Swap trials on a minibinder for the PTS EIIB type-2 domain-containing protein of Thermoanaerobacterium

Target sequence: MKILTVCGVGSGTSLILRMTVEDILSENGIKAEVSACDAGTAVSEPCDLILTSKEIAKIIRRDDVPVVIIDNFINKNEISGKLMPFIK

Starting binder: SRPVSPKEMDQLIDAMAELIAEAIKNGNEDEQFWALMAKIIEKYMTLEDRRKLLRKILERLAQQ

Computed backbone of the complex, before any changes:
């Protein structure tokens, strides 16, 4: 299973989102590949799930995989709640 | 060349948590700064080191 975290270029939010997803997977004993990438790469990058912002979700327009919109990239409870249905 | 000792890693984690938390608080979007932070994490930190770093970053952001 491969998860993309897609954030703005050169921002701390991409680092925090990726680290938070990795932490959640580790806590639940779930094996998945987590890759951070920019919106341009995310348009075509092979994956099973995308976590991103509302603004970026409009740009990448992927309909071949689930796109999960995260409102607060430092809110672990939000991210966990939205991620869990796809990784259990 | 040589592995980073547990004590050196704890010092690095503490320093990076402070720098990253302050950068987030200040809205720092310096691409070179964030690329450097990501590179250090990828090159030197295990999964457990990264989890500790994240915890300390979030603690500093939560401030008392």
């Amino acid at each position: 299973m491969k998860i993309l975290t897609v954030c703005g270029v050169g921002s701390g939010t991409s680092l925090i989102l990726r680290m938070t997803v990795e932490d959640i997977l580790s806590e639940n004993g779930i094996k998945a590949e987590v890759s951070a990438c920019d919106a341009g790469t995310a348009v075509s990058e092979p994956c099973d799930l995308i976590l991103t912002s509302k603004e970026i979700a409009k740009i990448i327009r992927r309909d071949d995989v689930p796109v999960v919109i995260i409102d607060n990239f430092i809110n672990k409870n939000e991210i966990s709640g939205k991620l869990m249905p796809f990784i259990k | 060349s040589r592995p980073v000792s547990p004590k050196e890693m704890d010092q690095l984690i503490d320093a990076m948590a402070e720098l990253i938390a302050e950068a987030i608080k200040n809205g720092n979007e310096d691409e070179q700064f964030w690329a450097l932070m990501a590179k250090i994490i990828e090159k030197y930190m295990t999964l457990e080191d990264r989890r500790k770093l994240l915890r300390k970053i979030l603690e500093r952001l939560a401030q008392q």

Every structure and outcome here is a computed prediction, and no binding has been measured.

Trial 1. Binder swaps R2→K and D10→E leave predicted binding about the same. Both preserve charge, and neither the loop position 2 nor position 10 in helix 1 holds a contact with the target, before or after. The starting design remains the running best.

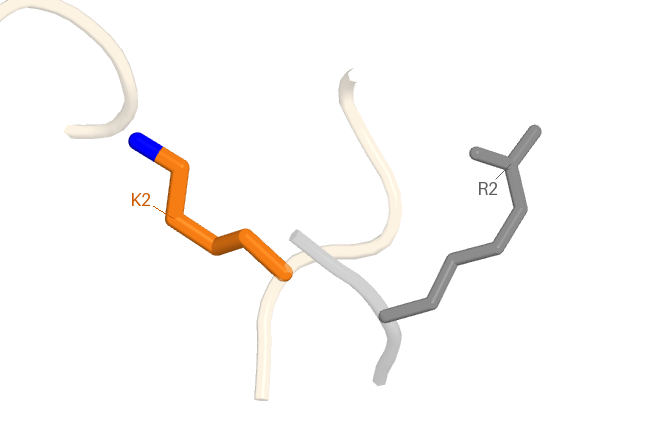
R2→K, with the old binder laid onto the new pose and no target residue near enough to draw; close-ups show the old side chain gray, the new one orange and target residues blue. Throughout, dashed lines are the polar contacts of just the one model drawn; the description keeps to bonds found in a majority of the models.

Trial 2. With E31→W and E42→K, both in helix 2, the design comes out behind in the prediction. Binder E31 rests against target loop residues V9 and G10, whereas the bulky tryptophan finds no lasting partner, and the binder docks differently. Position 42 has no stable contact in either form, and the effects of the two swaps cannot be separated.

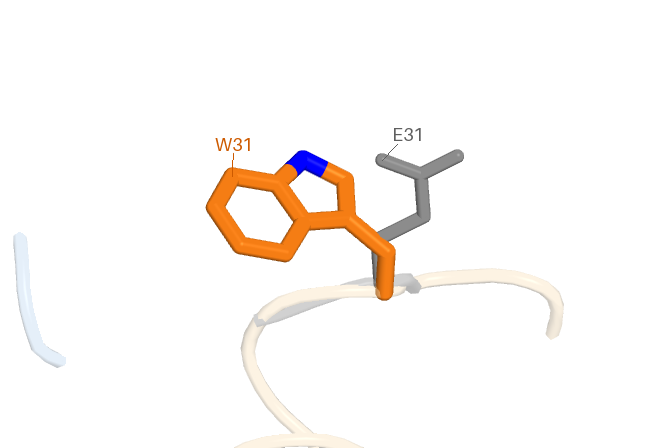
E31→W, with the old binder overlaid on the new pose and no target residue in range.

Trial 3. E31→Q alone comes out level in the prediction. The contact with target V9 and G10 goes, while binder L47, R51 and L58 pick up target S26, E27 and I74, respectively. Either the loop contact matters little or these gains offset it.

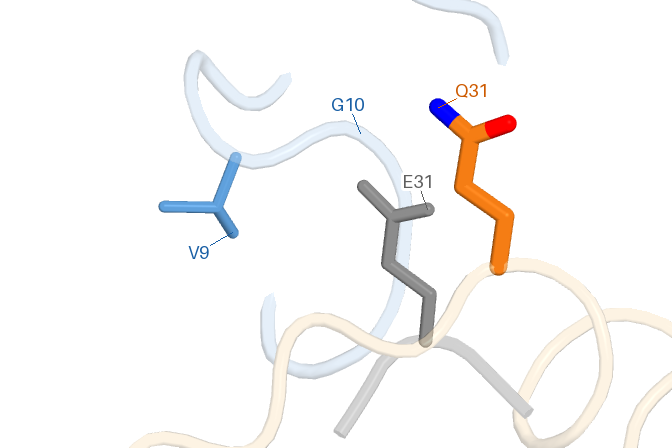
E31→Q beside target V9 and G10.

Trial 4. Pairing E31→V with L58→R makes little difference to predicted binding. In helix 3, L58 only grazes target I74, while the longer arginine hydrogen-bonds to target T20 and the I74 backbone and lies against K76. However, V31 lets go of the target loop, binder L53 loses target M19, and binder L54 loses T20, so gains and losses may cancel.

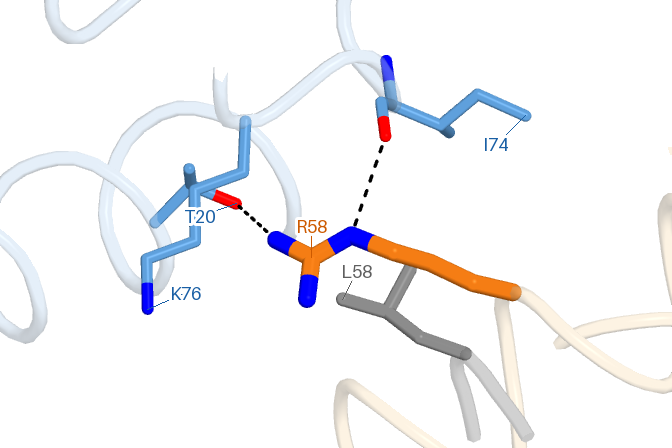
L58→R with target T20, I74 and K76.

Trial 5. R50→E, in helix 3, gives a poorer predicted binder. The arginine brushes target M19 and E22; the glutamate keeps neither contact, and the pose changes. A negative charge is plausibly unwelcome near the target's acidic E22 and D23.

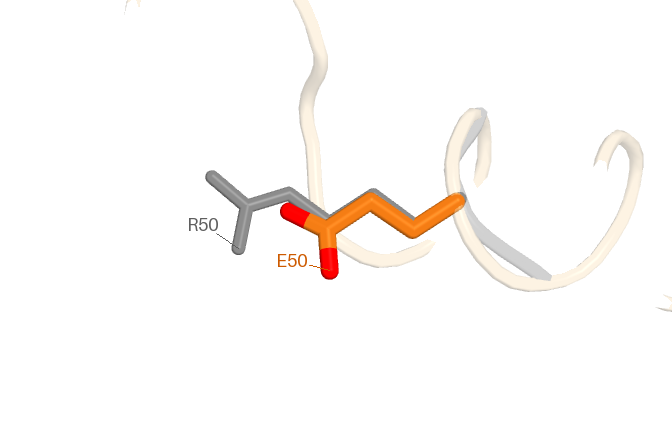
R50→E, with the old binder overlaid on the new pose.

Trial 6. Predicted binding is essentially unchanged by E31→R and M37→Q in helix 2. R31 keeps only a glancing contact with target V9, and Q37 skims target L15 as the methionine does. Both positions appear peripheral.

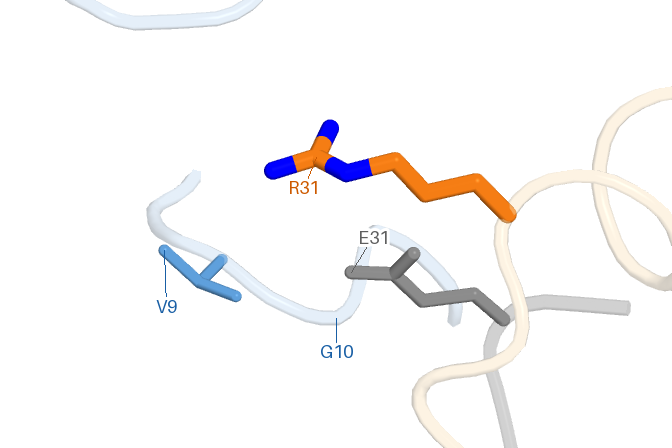
E31→R near target V9 and G10.

Trial 7. L61→V, late in helix 3, roughly ties with the running best in the prediction. Leucine sits against target I74 and the shorter valine scarcely reaches it, suggesting that this contact contributes little.

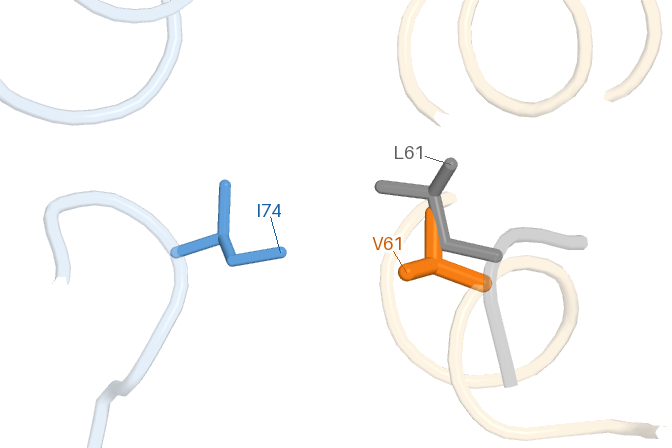
L61→V with target I74.

Trial 8. After E42→D and L54→Q, predicted binding is weaker. Binder L54, in helix 3, nestles among target I16, M19, T20 and D23. Glutamine retains only M19 and T20, with a hydrogen bond to the latter, while D42 gains a salt bridge to target R18. Lost hydrophobic packing may outweigh the new polar bonds, though neither swap is tested alone.

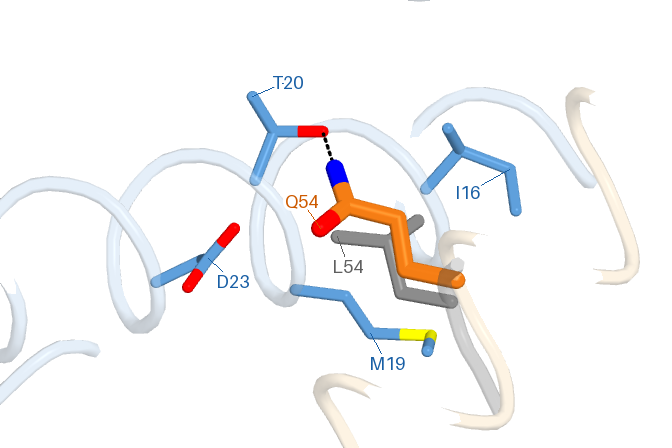
L54→Q among target I16, M19, T20 and D23.

Trial 9. The design with L54→M and L61→I comes out far behind in the prediction. The binder cannot be placed reliably, so there are no new contacts to interpret. Since position 61 tolerates valine, suspicion falls on replacing the closely fitted L54 with flexible methionine, but this remains an inference.

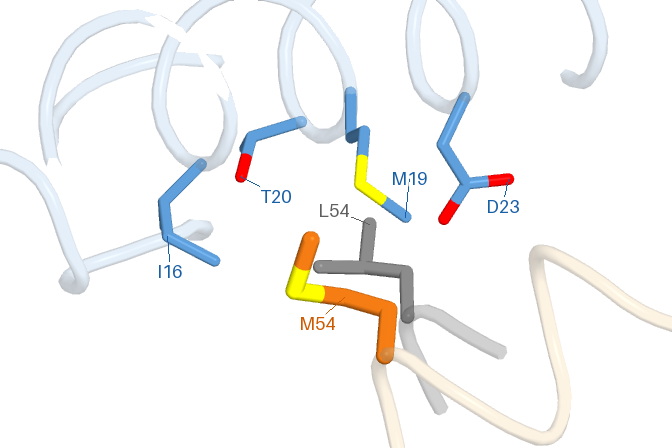
L54→M with target I16, M19, T20 and D23.

Trial 10. A38→E, in helix 2, yields neither a better nor a poorer predicted binder. Alanine's faint contact with target L15 gives way to a salt bridge with target R18. Surface salt bridges often gain little over contact with water, which may apply here.

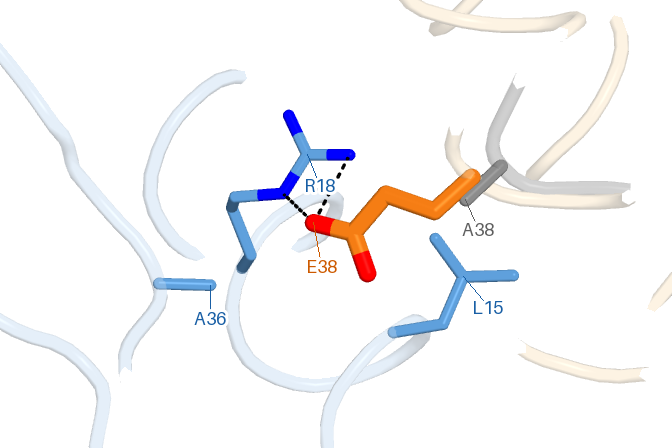
A38→E with target L15, R18 and A36.

Trial 11. Predicted binding holds steady with L53→V in helix 3. Valine meets target M19 just as leucine does, so a smaller side chain seems sufficient.

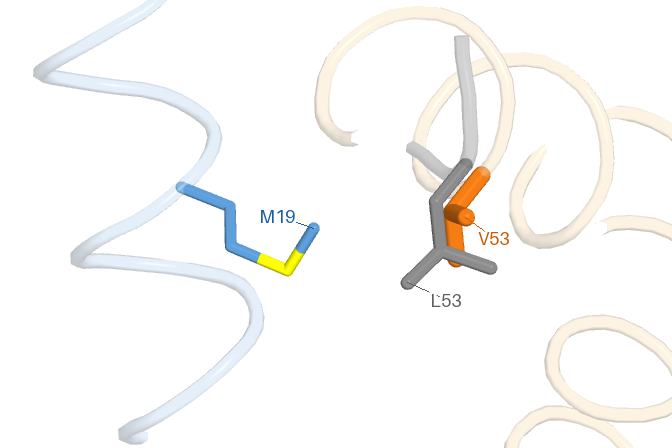
L53→V beside target M19.

Trial 12. L54→A makes predicted binding weaker. Alanine holds none of the leucine's contacts with target I16, M19, T20 and D23, and the binder shifts to another pose. This single swap supports the view that L54 anchors the interface.

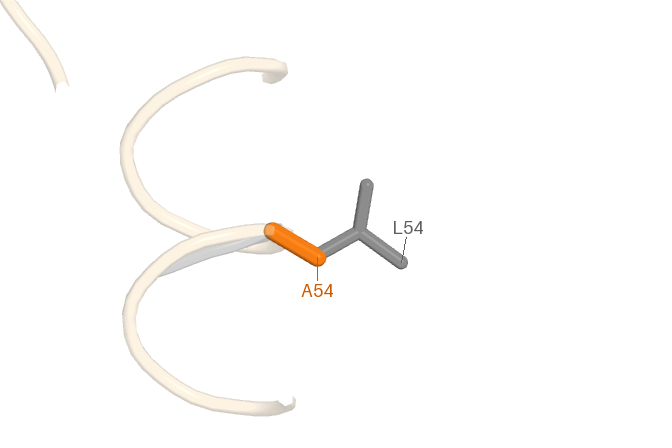
L54→A, with the old binder superimposed on the new pose.

Trial 13. Together, Q11→M and L53→T come out ahead in the prediction, and both enter the running best. Position 11, in helix 1, has no lasting target contact either way. T53 preserves the packing against target M19, and binder R51 now leans on its salt-bridge partner, target D23. These small changes do not clearly explain the gain or show which swap provides it.

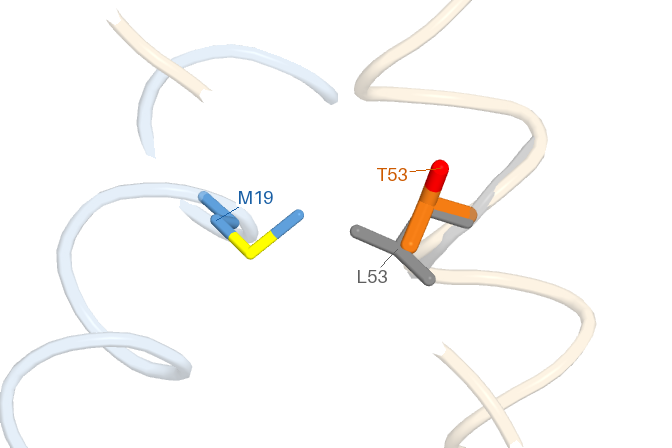
L53→T beside target M19.

Trial 14. Adding E31→K and R51→D to the new running best produces a poorer predicted binder. In helix 3, R51 forms a salt bridge with target D23 and a hydrogen bond with S26, and aspartate loses both. K31 loses target V9, and the pose changes. Position 31 has already accepted a positive arginine, so the likelier cause is the charge reversal facing D23.

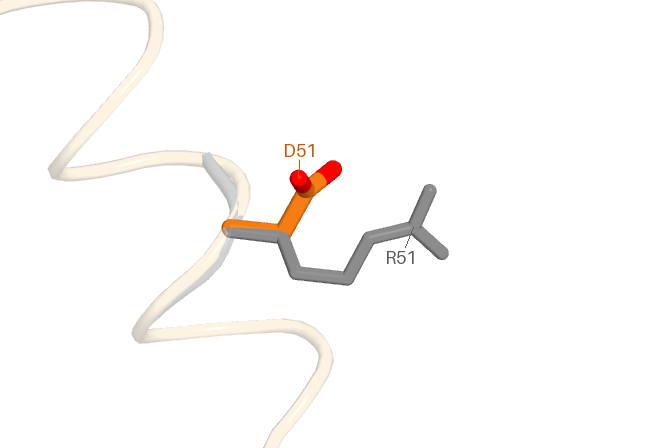
R51→D, with the old binder laid onto the new pose.

Trial 15. L47→F, in helix 3, falls behind in the prediction. The ring presses on target E22 and S26, which leucine only brushes, and binder W34 gains a hydrogen bond to the target G10 backbone. Yet binder R50 loses the salt bridge it makes with E22 in the running best, and R51 loses its D23 packing and S26 hydrogen bond. The ring may be crowding both arginines.

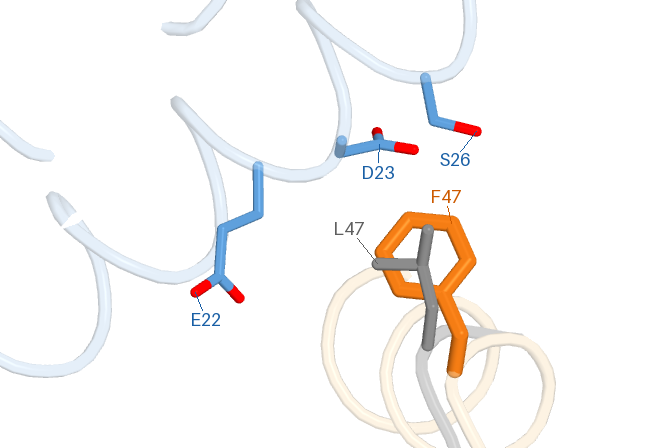
L47→F with target E22, D23 and S26.

Trial 16. With E42→Y, predicted binding is stronger, and the swap joins the running best. The helix 2 glutamate hardly reaches target R18, whereas tyrosine lies across target R18, M19 and E22 and hydrogen-bonds to E22. A ring with a polar tip seems well suited to this mix of greasy and charged side chains, even though binder I41 loses contact with target L15.

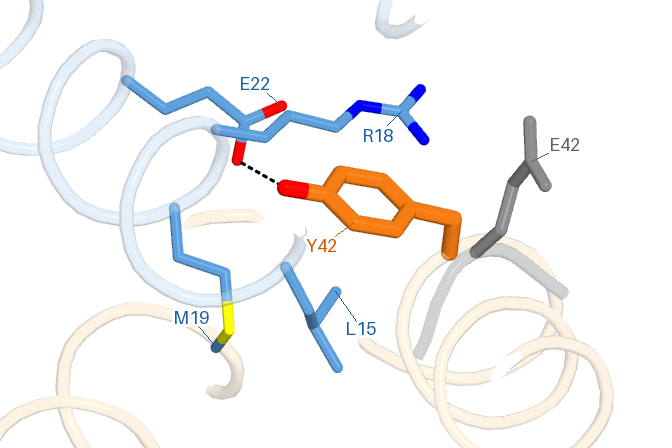
E42→Y with target L15, R18, M19 and E22.

Trial 17. I20→V and Y42→K make a far poorer predicted binder. Lysine keeps none of the tyrosine's contacts, position 20 in helix 1 loses its light touch on target L15, and the binder sits differently. Removal of the ring is probably a major cause, although the valine may contribute.

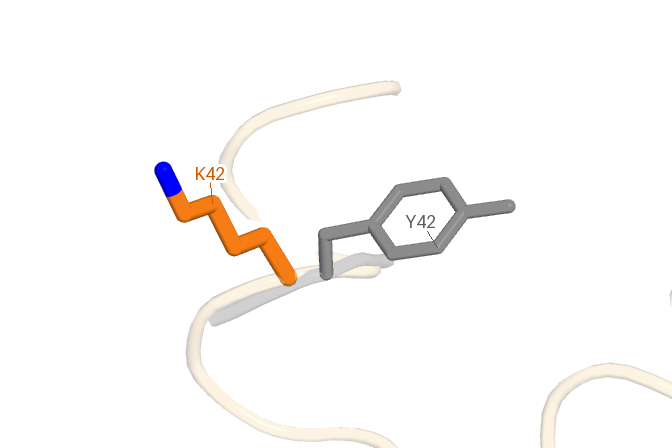
Y42→K, with the old binder overlaid on the new pose.

Trial 18. R2→P and E22→D give a better predicted binder, and both are kept. Neither binder position, 2 in the opening loop or 22 in helix 1, engages the target steadily before or after. The contacts leave this result unexplained.

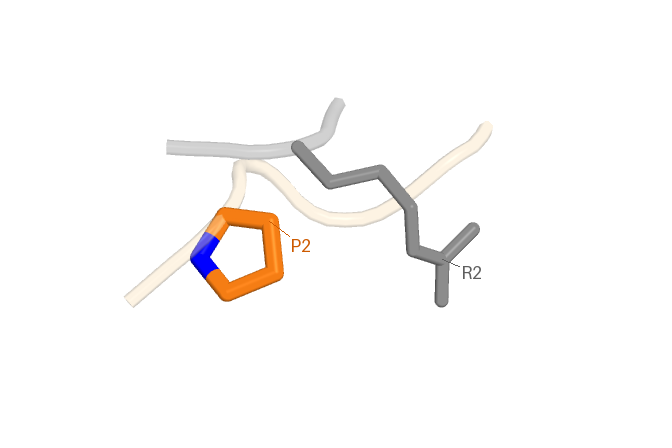
R2→P, with no target residue near enough to draw.

The best design overall carries R2→P, Q11→M, E22→D, E42→Y and L53→T. It comes out far ahead of the start in the prediction, with a confidently modelled interface.

Final binder: SPPVSPKEMDMLIDAMAELIADAIKNGNEDEQFWALMAKIIYKYMTLEDRRKTLRKILERLAQQ

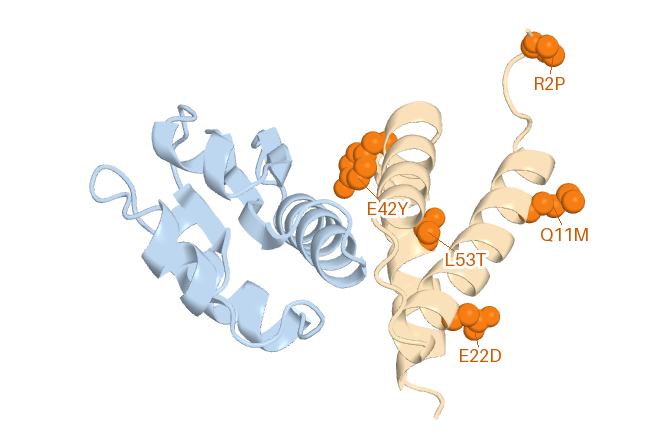
The final complex, with the target pale blue, the binder pale orange and side chains that differ from the start as orange spheres.

Against this target, the predictions favor hydrophobic cover for the helical surface around L15, I16 and M19. Binder L54 is central, supported by I24 and I57 on target I16 and by I41 and T53 on target M19. Position 53 accepts leucine, valine or threonine. Binder W34 spans target G10, S11, G12 and L15, though it and the three isoleucines are never swapped. Alongside this patch, the predictions favor tyrosine at binder position 42 and arginines at 50 and 51, paired with target E22 and D23.

They disfavor acidic residues at binder positions 50 and 51 and a bulky ring at 47. Every design that replaces L54 or puts lysine at 42 also comes out behind, although most of these carry a second swap. Extra polar contacts from positions 38 and 58 bring no net predicted gain. A new contact appears most useful when it combines packing with a hydrogen bond and leaves the central leucine and both arginines undisturbed.